Researcher: This site on the S23 ribosomal protein from Bacteroidota mixes oily and aromatic side chains with charged ones along its helices. How does a minibinder cover the nonpolar surface while giving the polar groups suitable partners?

The target sequence is: MQNYKDLIVWQKSHLLILDIYRIARKFPKEEQYILTSQLKRACLSVVLNIVEGCGKYTDADTANFFQTSLGSIQETEYCLLLSKELEYINTEEYTQLEKSTGAIKGMLIALIKRIRDRSN

The starting binder is: DSDEKALKKHKKKVEEMLAKGNATFEELDEAIDRLGFLYMEIVAAGEMTDKVMKLLRETLDLLDKIMAELEARAAAQ

In silico complex, binder last:
Amino acid sequence: MQNYKDLIVWQKSHLLILDIYRIARKFPKEEQYILTSQLKRACLSVVLNIVEGCGKYTDADTANFFQTSLGSIQETEYCLLLSKELEYINTEEYTQLEKSTGAIKGMLIALIKRIRDRSN
Amino acid sequence: DSDEKALKKHKKKVEEMLAKGNATFEELDEAIDRLGFLYMEIVAAGEMTDKVMKLLRETLDLLDKIMAELEARAAAQ
Repeated sequence: MQNYKDLIVWQKSHLLILDIYRIARKFPKEEQYILTSQLKRACLSVVLNIVEGCGKYTDADTANFFQTSLGSIQETEYCLLLSKELEYINTEEYTQLEKSTGAIKGMLIALIKRIRDRSN
Repeated sequence: DSDEKALKKHKKKVEEMLAKGNATFEELDEAIDRLGFLYMEIVAAGEMTDKVMKLLRETLDLLDKIMAELEARAAAQ
């Protein structure tokens, strides 16, 4: 397996976490702790599952962890959409973050497919 | 290492805080941020042993416990 730091999907996911933590500073603390914590927890999980998948010995295990990461990026997307609809982030901020989550999602799908195809 | 030691120490402090049941919202929010910051620094350092992976997974589990506390407070209001 590649070093996870060489994967573009990891690099983009790491940068996404930094962006999410930066924008979450302006979320109302006492009214939306649940949404804020869900968003932060979900994006950390994206990265950990990529890293864990890269450390596995079998392609099946790697693909399973990348699949879990895909679920986490989908949860991140949902939390971002809700943040935009509650007006905690504006449309421009949401559009940039959605571009990032969309790219990560697409890369995970492609990686999972490639790994599963070669293991057959 | 120093980030790993810091994360273990802070994780234990947060676990004790949750057990007492008297953390403020601000303390819970700060816990999420500090746990997340140390987590990210360890991942960026790139030395991912089984021991470190376990610590990072336990950190995500602790974030789930903080979220459960926040949900319980919301339900009580």

Modeller: The structures and binding effects discussed here are computed predictions, with no laboratory measurement behind them. The binder starts with its second and third helices lying across target Leu44 and Leu48, while its charged side chains form salt bridges with target Lys29, Lys40, Arg41 and Glu52.

Researcher: What does L60A do in the binder's third helix?

Modeller: It is predicted to diminish binding sharply. Binder Leu60 rests against target Leu44, Ser45 and Leu48, and with alanine there is no reliable bound structure. Shortening the side chain probably leaves a gap in the hydrophobic packing. Leucine stays.

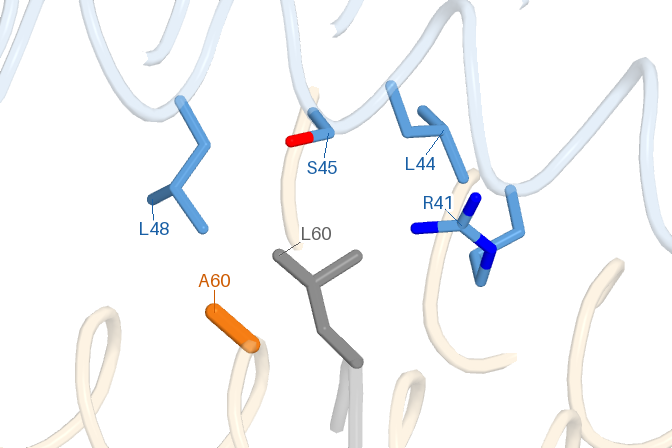
L60A beside target Arg41, Leu44, Ser45 and Leu48, with the old side chain gray, the new one orange and target residues blue. These views use one predicted model apiece and draw its polar contacts as dashes; the text counts only contacts that most of the models share.

Researcher: And G46I, in the loop between the second and third helices?

Modeller: Predicted binding falls steeply. Binder Gly46 only grazes target Tyr4 and Lys5, and the isoleucine design cannot be placed with confidence. The loop may need glycine's backbone freedom, or lack room for a branched side chain.

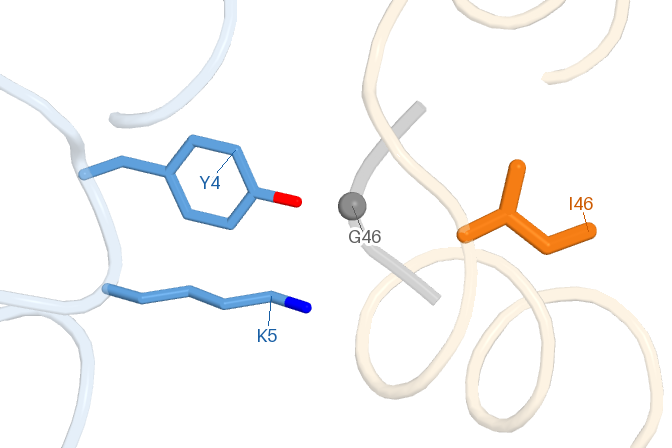
G46I with target Tyr4 and Lys5.

Researcher: What about reversing a charge in the third helix with K54E?

Modeller: That is predicted to diminish binding. Neither lysine nor glutamate makes a lasting contact with the target here, so the contacts do not explain the result.

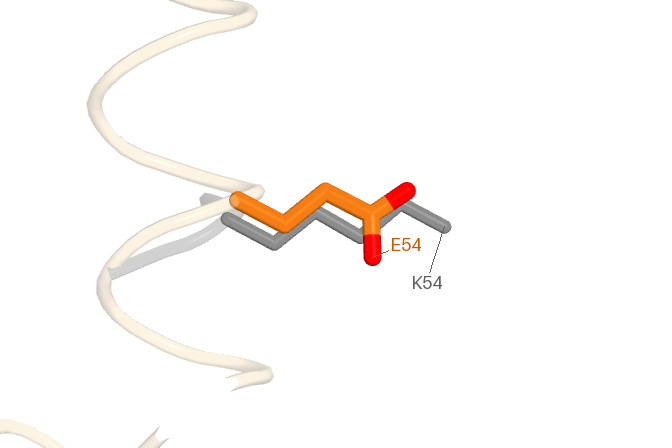
K54E, with no target residue near enough to be drawn.

Researcher: How does D33Y fare in the second helix?

Modeller: It is expected to diminish binding greatly. Binder Asp33 forms a salt bridge with target Lys40, whereas tyrosine lies against target Tyr21 and Arg25. Binder Asp29 picks up a bridge to that lysine, but this apparently cannot compensate for a bulky ring replacing a short polar group.

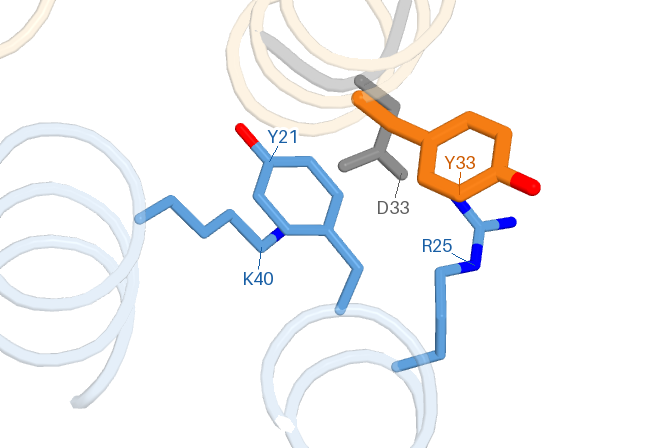
D33Y with target Tyr21, Arg25 and Lys40.

Researcher: And A44F, at the end of that helix?

Modeller: A large loss of binding is predicted. Binder Ala44 makes a backbone hydrogen bond to target Lys5, while phenylalanine leaves the complex uncertain. The ring may be too big for such a close approach. The starting binder remains the best design so far.

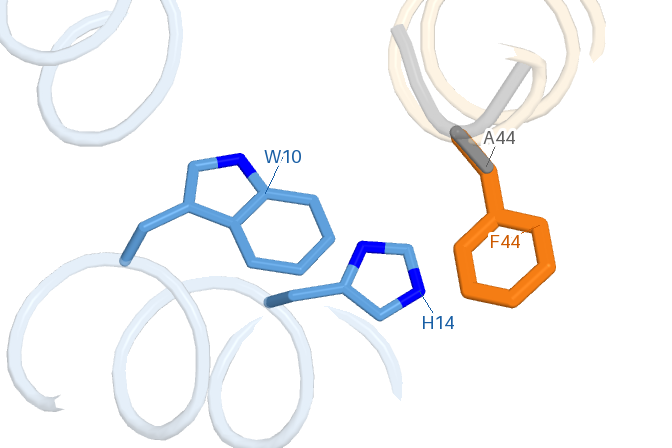
A44F with target Trp10 and His14.

Researcher: What happens with D33N in the second helix?

Modeller: It is predicted to boost binding. The salt bridge to target Lys40 becomes a hydrogen bond, and binder Asn33 also meets target Tyr21, although binder Asp29 loses its bridge to target Lys29. Given the tyrosine result, the position seems to favor a compact polar group that still reaches the lysine, with no need for a charge. This becomes the best design so far.

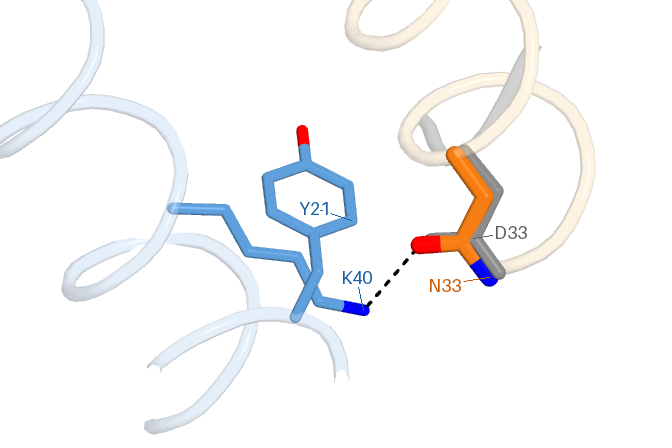
D33N with target Tyr21 and Lys40.

Researcher: With that carried forward, what does G36A do a turn farther along?

Modeller: The predictions show a boost in binding. Binder Gly36 hardly reaches target Tyr21 and Leu44, but alanine's methyl group sits against both. It plausibly fills a small hollow, and alanine also favors a helix more than glycine does. The best design so far is now D33N/G36A.

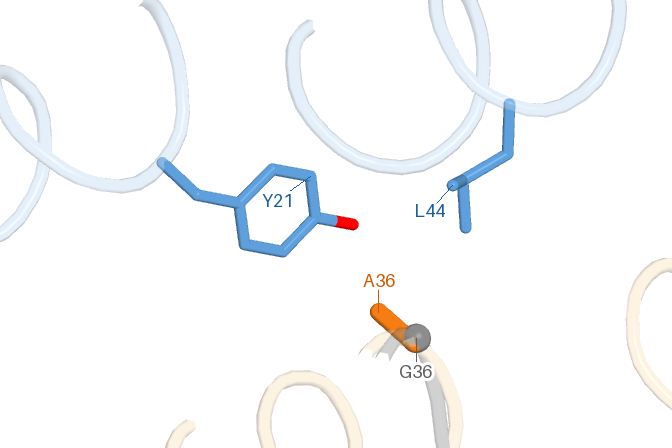
G36A with target Tyr21 and Leu44.

Researcher: What about M40F, another turn along the same helix?

Modeller: Modelled binding is greatly diminished. In this background, binder Met40 touches target His14, Ile17 and Leu44, and the phenylalanine design has no dependable placement. A flexible chain may fit where a rigid ring cannot, at least as the helices sit here.

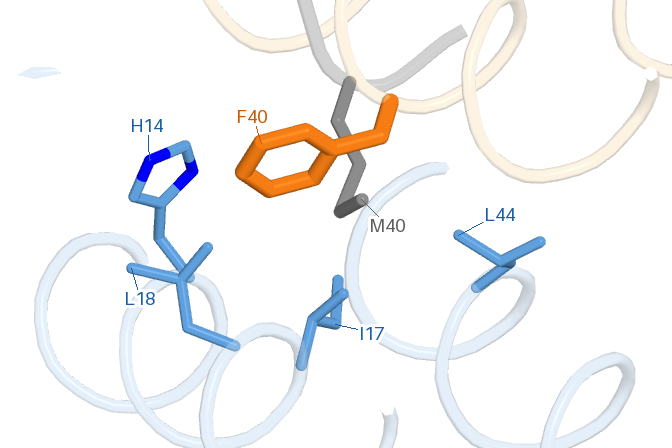
M40F with target His14, Ile17, Leu18 and Leu44.

Researcher: And D64Q in the third helix?

Modeller: It is predicted to diminish binding severely. Binder Asp64 forms a salt bridge with target Arg41. Glutamine is longer and neutral, and no trustworthy complex emerges with it. Losing the charge pair is a likely cause, though the added length could also matter.

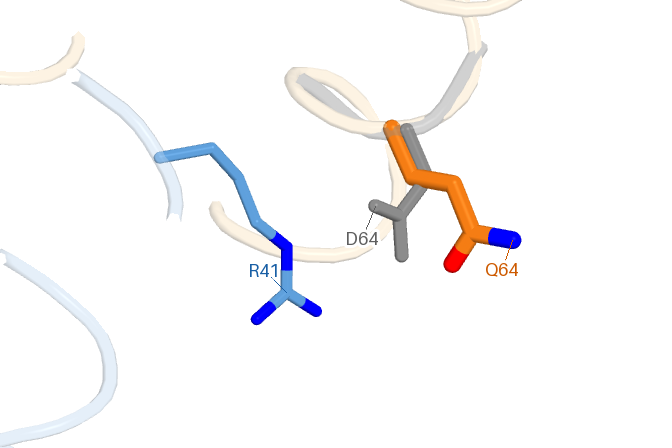
D64Q laid onto the earlier design's pose, with target Arg41.

Researcher: How does L60I, in that same helix, compare?

Modeller: Predicted binding is essentially unchanged. Isoleucine keeps leucine's contacts with target Arg41, Leu44 and Leu48, losing Ser45. Elsewhere, the binder gains contacts with target Tyr33, Ile34 and Ser37 and loses some with Tyr4 and Leu44. Set beside alanine, this suggests that nonpolar bulk matters more than exact branching. The edit is not kept.

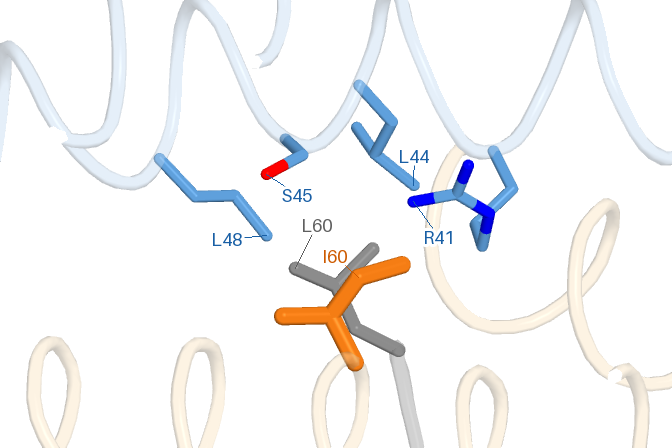
L60I with target Arg41, Leu44, Ser45 and Leu48.

Researcher: What does Y39H do in the second helix?

Modeller: Binding is expected to diminish substantially. Binder Tyr39 covers target Leu44 and Leu48 and hydrogen bonds to the backbone of Leu44. With histidine, the bound arrangement is uncertain. Its smaller, more polar ring may suit those leucines poorly.

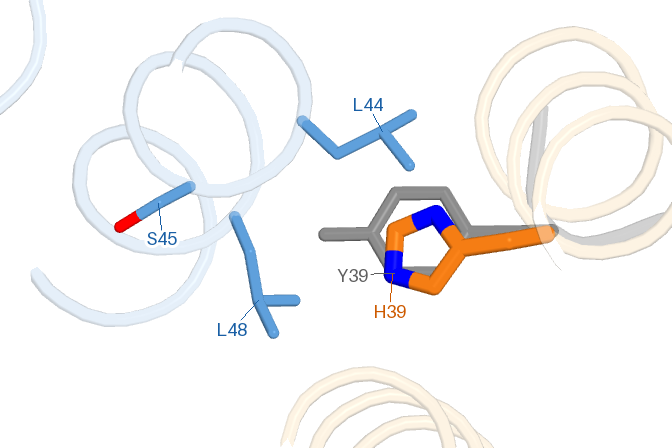
Y39H with target Leu44, Ser45 and Leu48.

Researcher: And M48R in the binder's loop?

Modeller: The prediction is a steep drop in binding. Binder Met48 nestles against target Tyr4 and Val51, whereas the arginine design finds no convincing fit. Bringing a charge onto that largely nonpolar patch is probably costly.

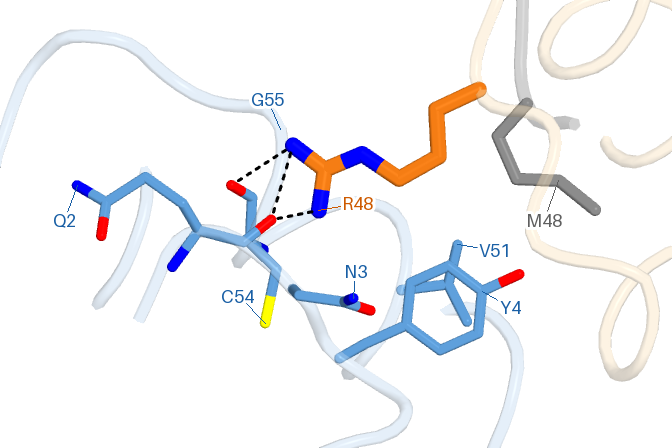
M48R with target Gln2, Asn3, Tyr4, Val51, Cys54 and Gly55.

Researcher: Back in the second helix, what about Y39S?

Modeller: It is predicted to diminish binding. Serine only brushes target Leu44, giving up tyrosine's hydrogen bond and packing, and binder Met53 and Arg57 lose touch with target Leu48. Both replacements point to a preference for tyrosine's large ring, but the contacts do not explain why serine costs less than histidine.

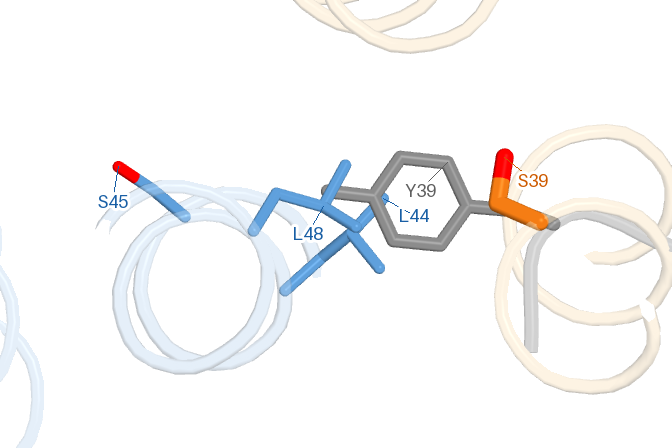
Y39S with target Leu44, Ser45 and Leu48.

Researcher: What comes of A36Q in that helix?

Modeller: Computed binding diminishes sharply. Binder Ala36 fits against target Tyr21 and Leu44, and glutamine yields no reliable complex. With alanine ahead of both glycine and glutamine, the space seems suited to one methyl group. D33N/G36A remains the best design so far.

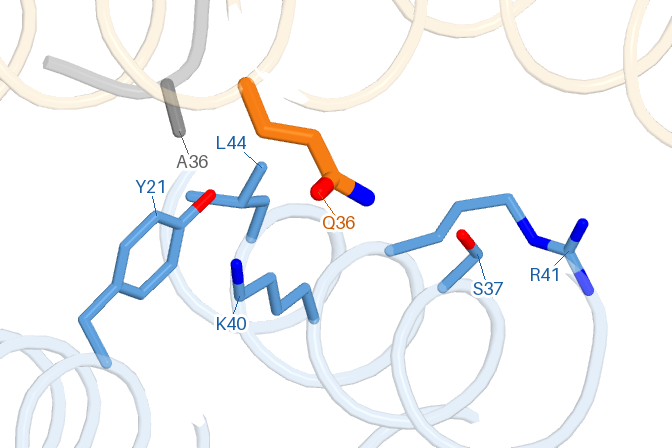
A36Q with target Tyr21, Ser37, Lys40, Arg41 and Leu44.

Researcher: And M53A in the third helix?

Modeller: This edit is predicted to boost binding. Binder Met53 lies against target Leu48, Val51 and Glu52, while alanine just skims the last two. Elsewhere, binder Phe25 gains contact with target Ile34, binder Glu26 meets target Tyr33, and binder Asn33 adds a hydrogen bond to target Tyr21. Binder Tyr39 and Met40 both let go of target Leu44. Removing bulk may allow the binder to settle differently. The edit joins the best design so far.

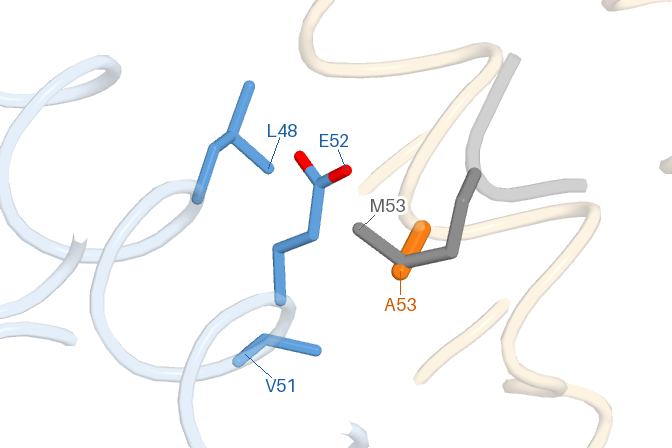
M53A with target Leu48, Val51 and Glu52.

Researcher: On that background, what does M40F do in the second helix?

Modeller: It leaves predicted binding about the same. Methionine and phenylalanine both contact target His14, Ile17 and Leu18. Only M53A separates this from the earlier M40F design, so the shifted packing may have made room for the ring. Methionine is retained.

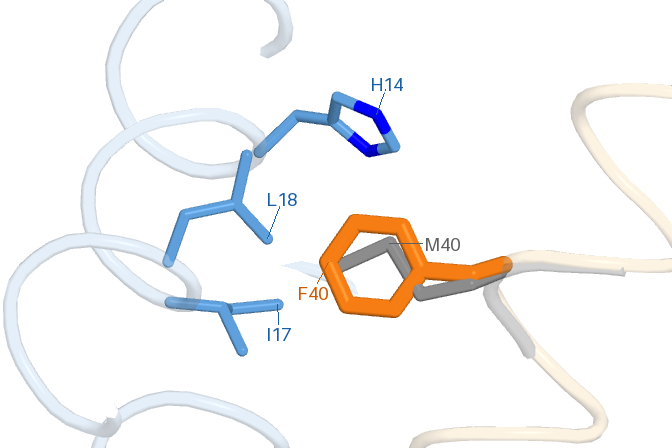
M40F with target His14, Ile17 and Leu18.

Researcher: Which design is best overall?

Modeller: D33N/G36A/M53A, which has a confidently modelled interface and is predicted to boost binding greatly over the start.

Its sequence is: DSDEKALKKHKKKVEEMLAKGNATFEELDEAINRLAFLYMEIVAAGEMTDKVAKLLRETLDLLDKIMAELEARAAAQ

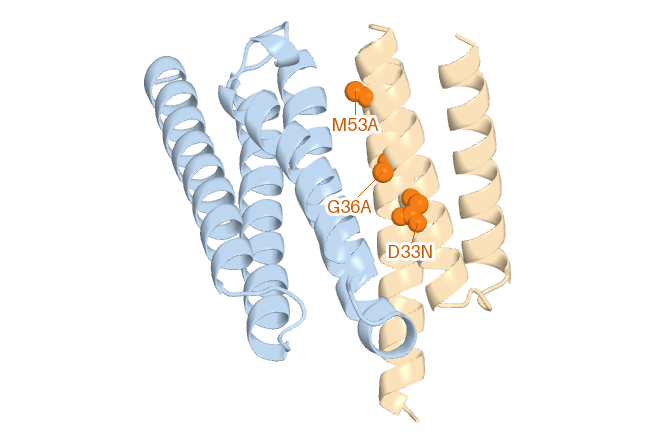
The whole final complex, with the target pale blue, the binder pale orange and the side chains changed by D33N/G36A/M53A as orange spheres.

Researcher: So what does this target want from a binder?

Modeller: The predictions favor substantial nonpolar side chains over its oily surface. That means leucine or isoleucine at binder position 60 against target Leu44 and Leu48, and binder Met48 against target Tyr4 and Val51. They also favor binder Tyr39, which in the final complex hydrogen bonds to target Trp10 and His14 and lies against His14, Ile17, Val47 and Leu48. Methionine suits binder position 40, where phenylalanine is tolerated only alongside M53A.

For polar partners, the predictions favor binder Asp64 paired with target Arg41, and a compact, neutral binder Asn33 hydrogen bonding to target Tyr21 and Lys40. Elsewhere on the binder they favor small residues: alanine at 36, 44 and 53, and glycine at 46.

They argue against bulky replacements at binder positions 33, 36, 44 and 46, smaller side chains at 39 and 60, arginine at 48, glutamate at 54 and glutamine at 64. The favored binder keeps its large side chains where they cover nonpolar target surface, and stays small where the two proteins appear to need room to come together.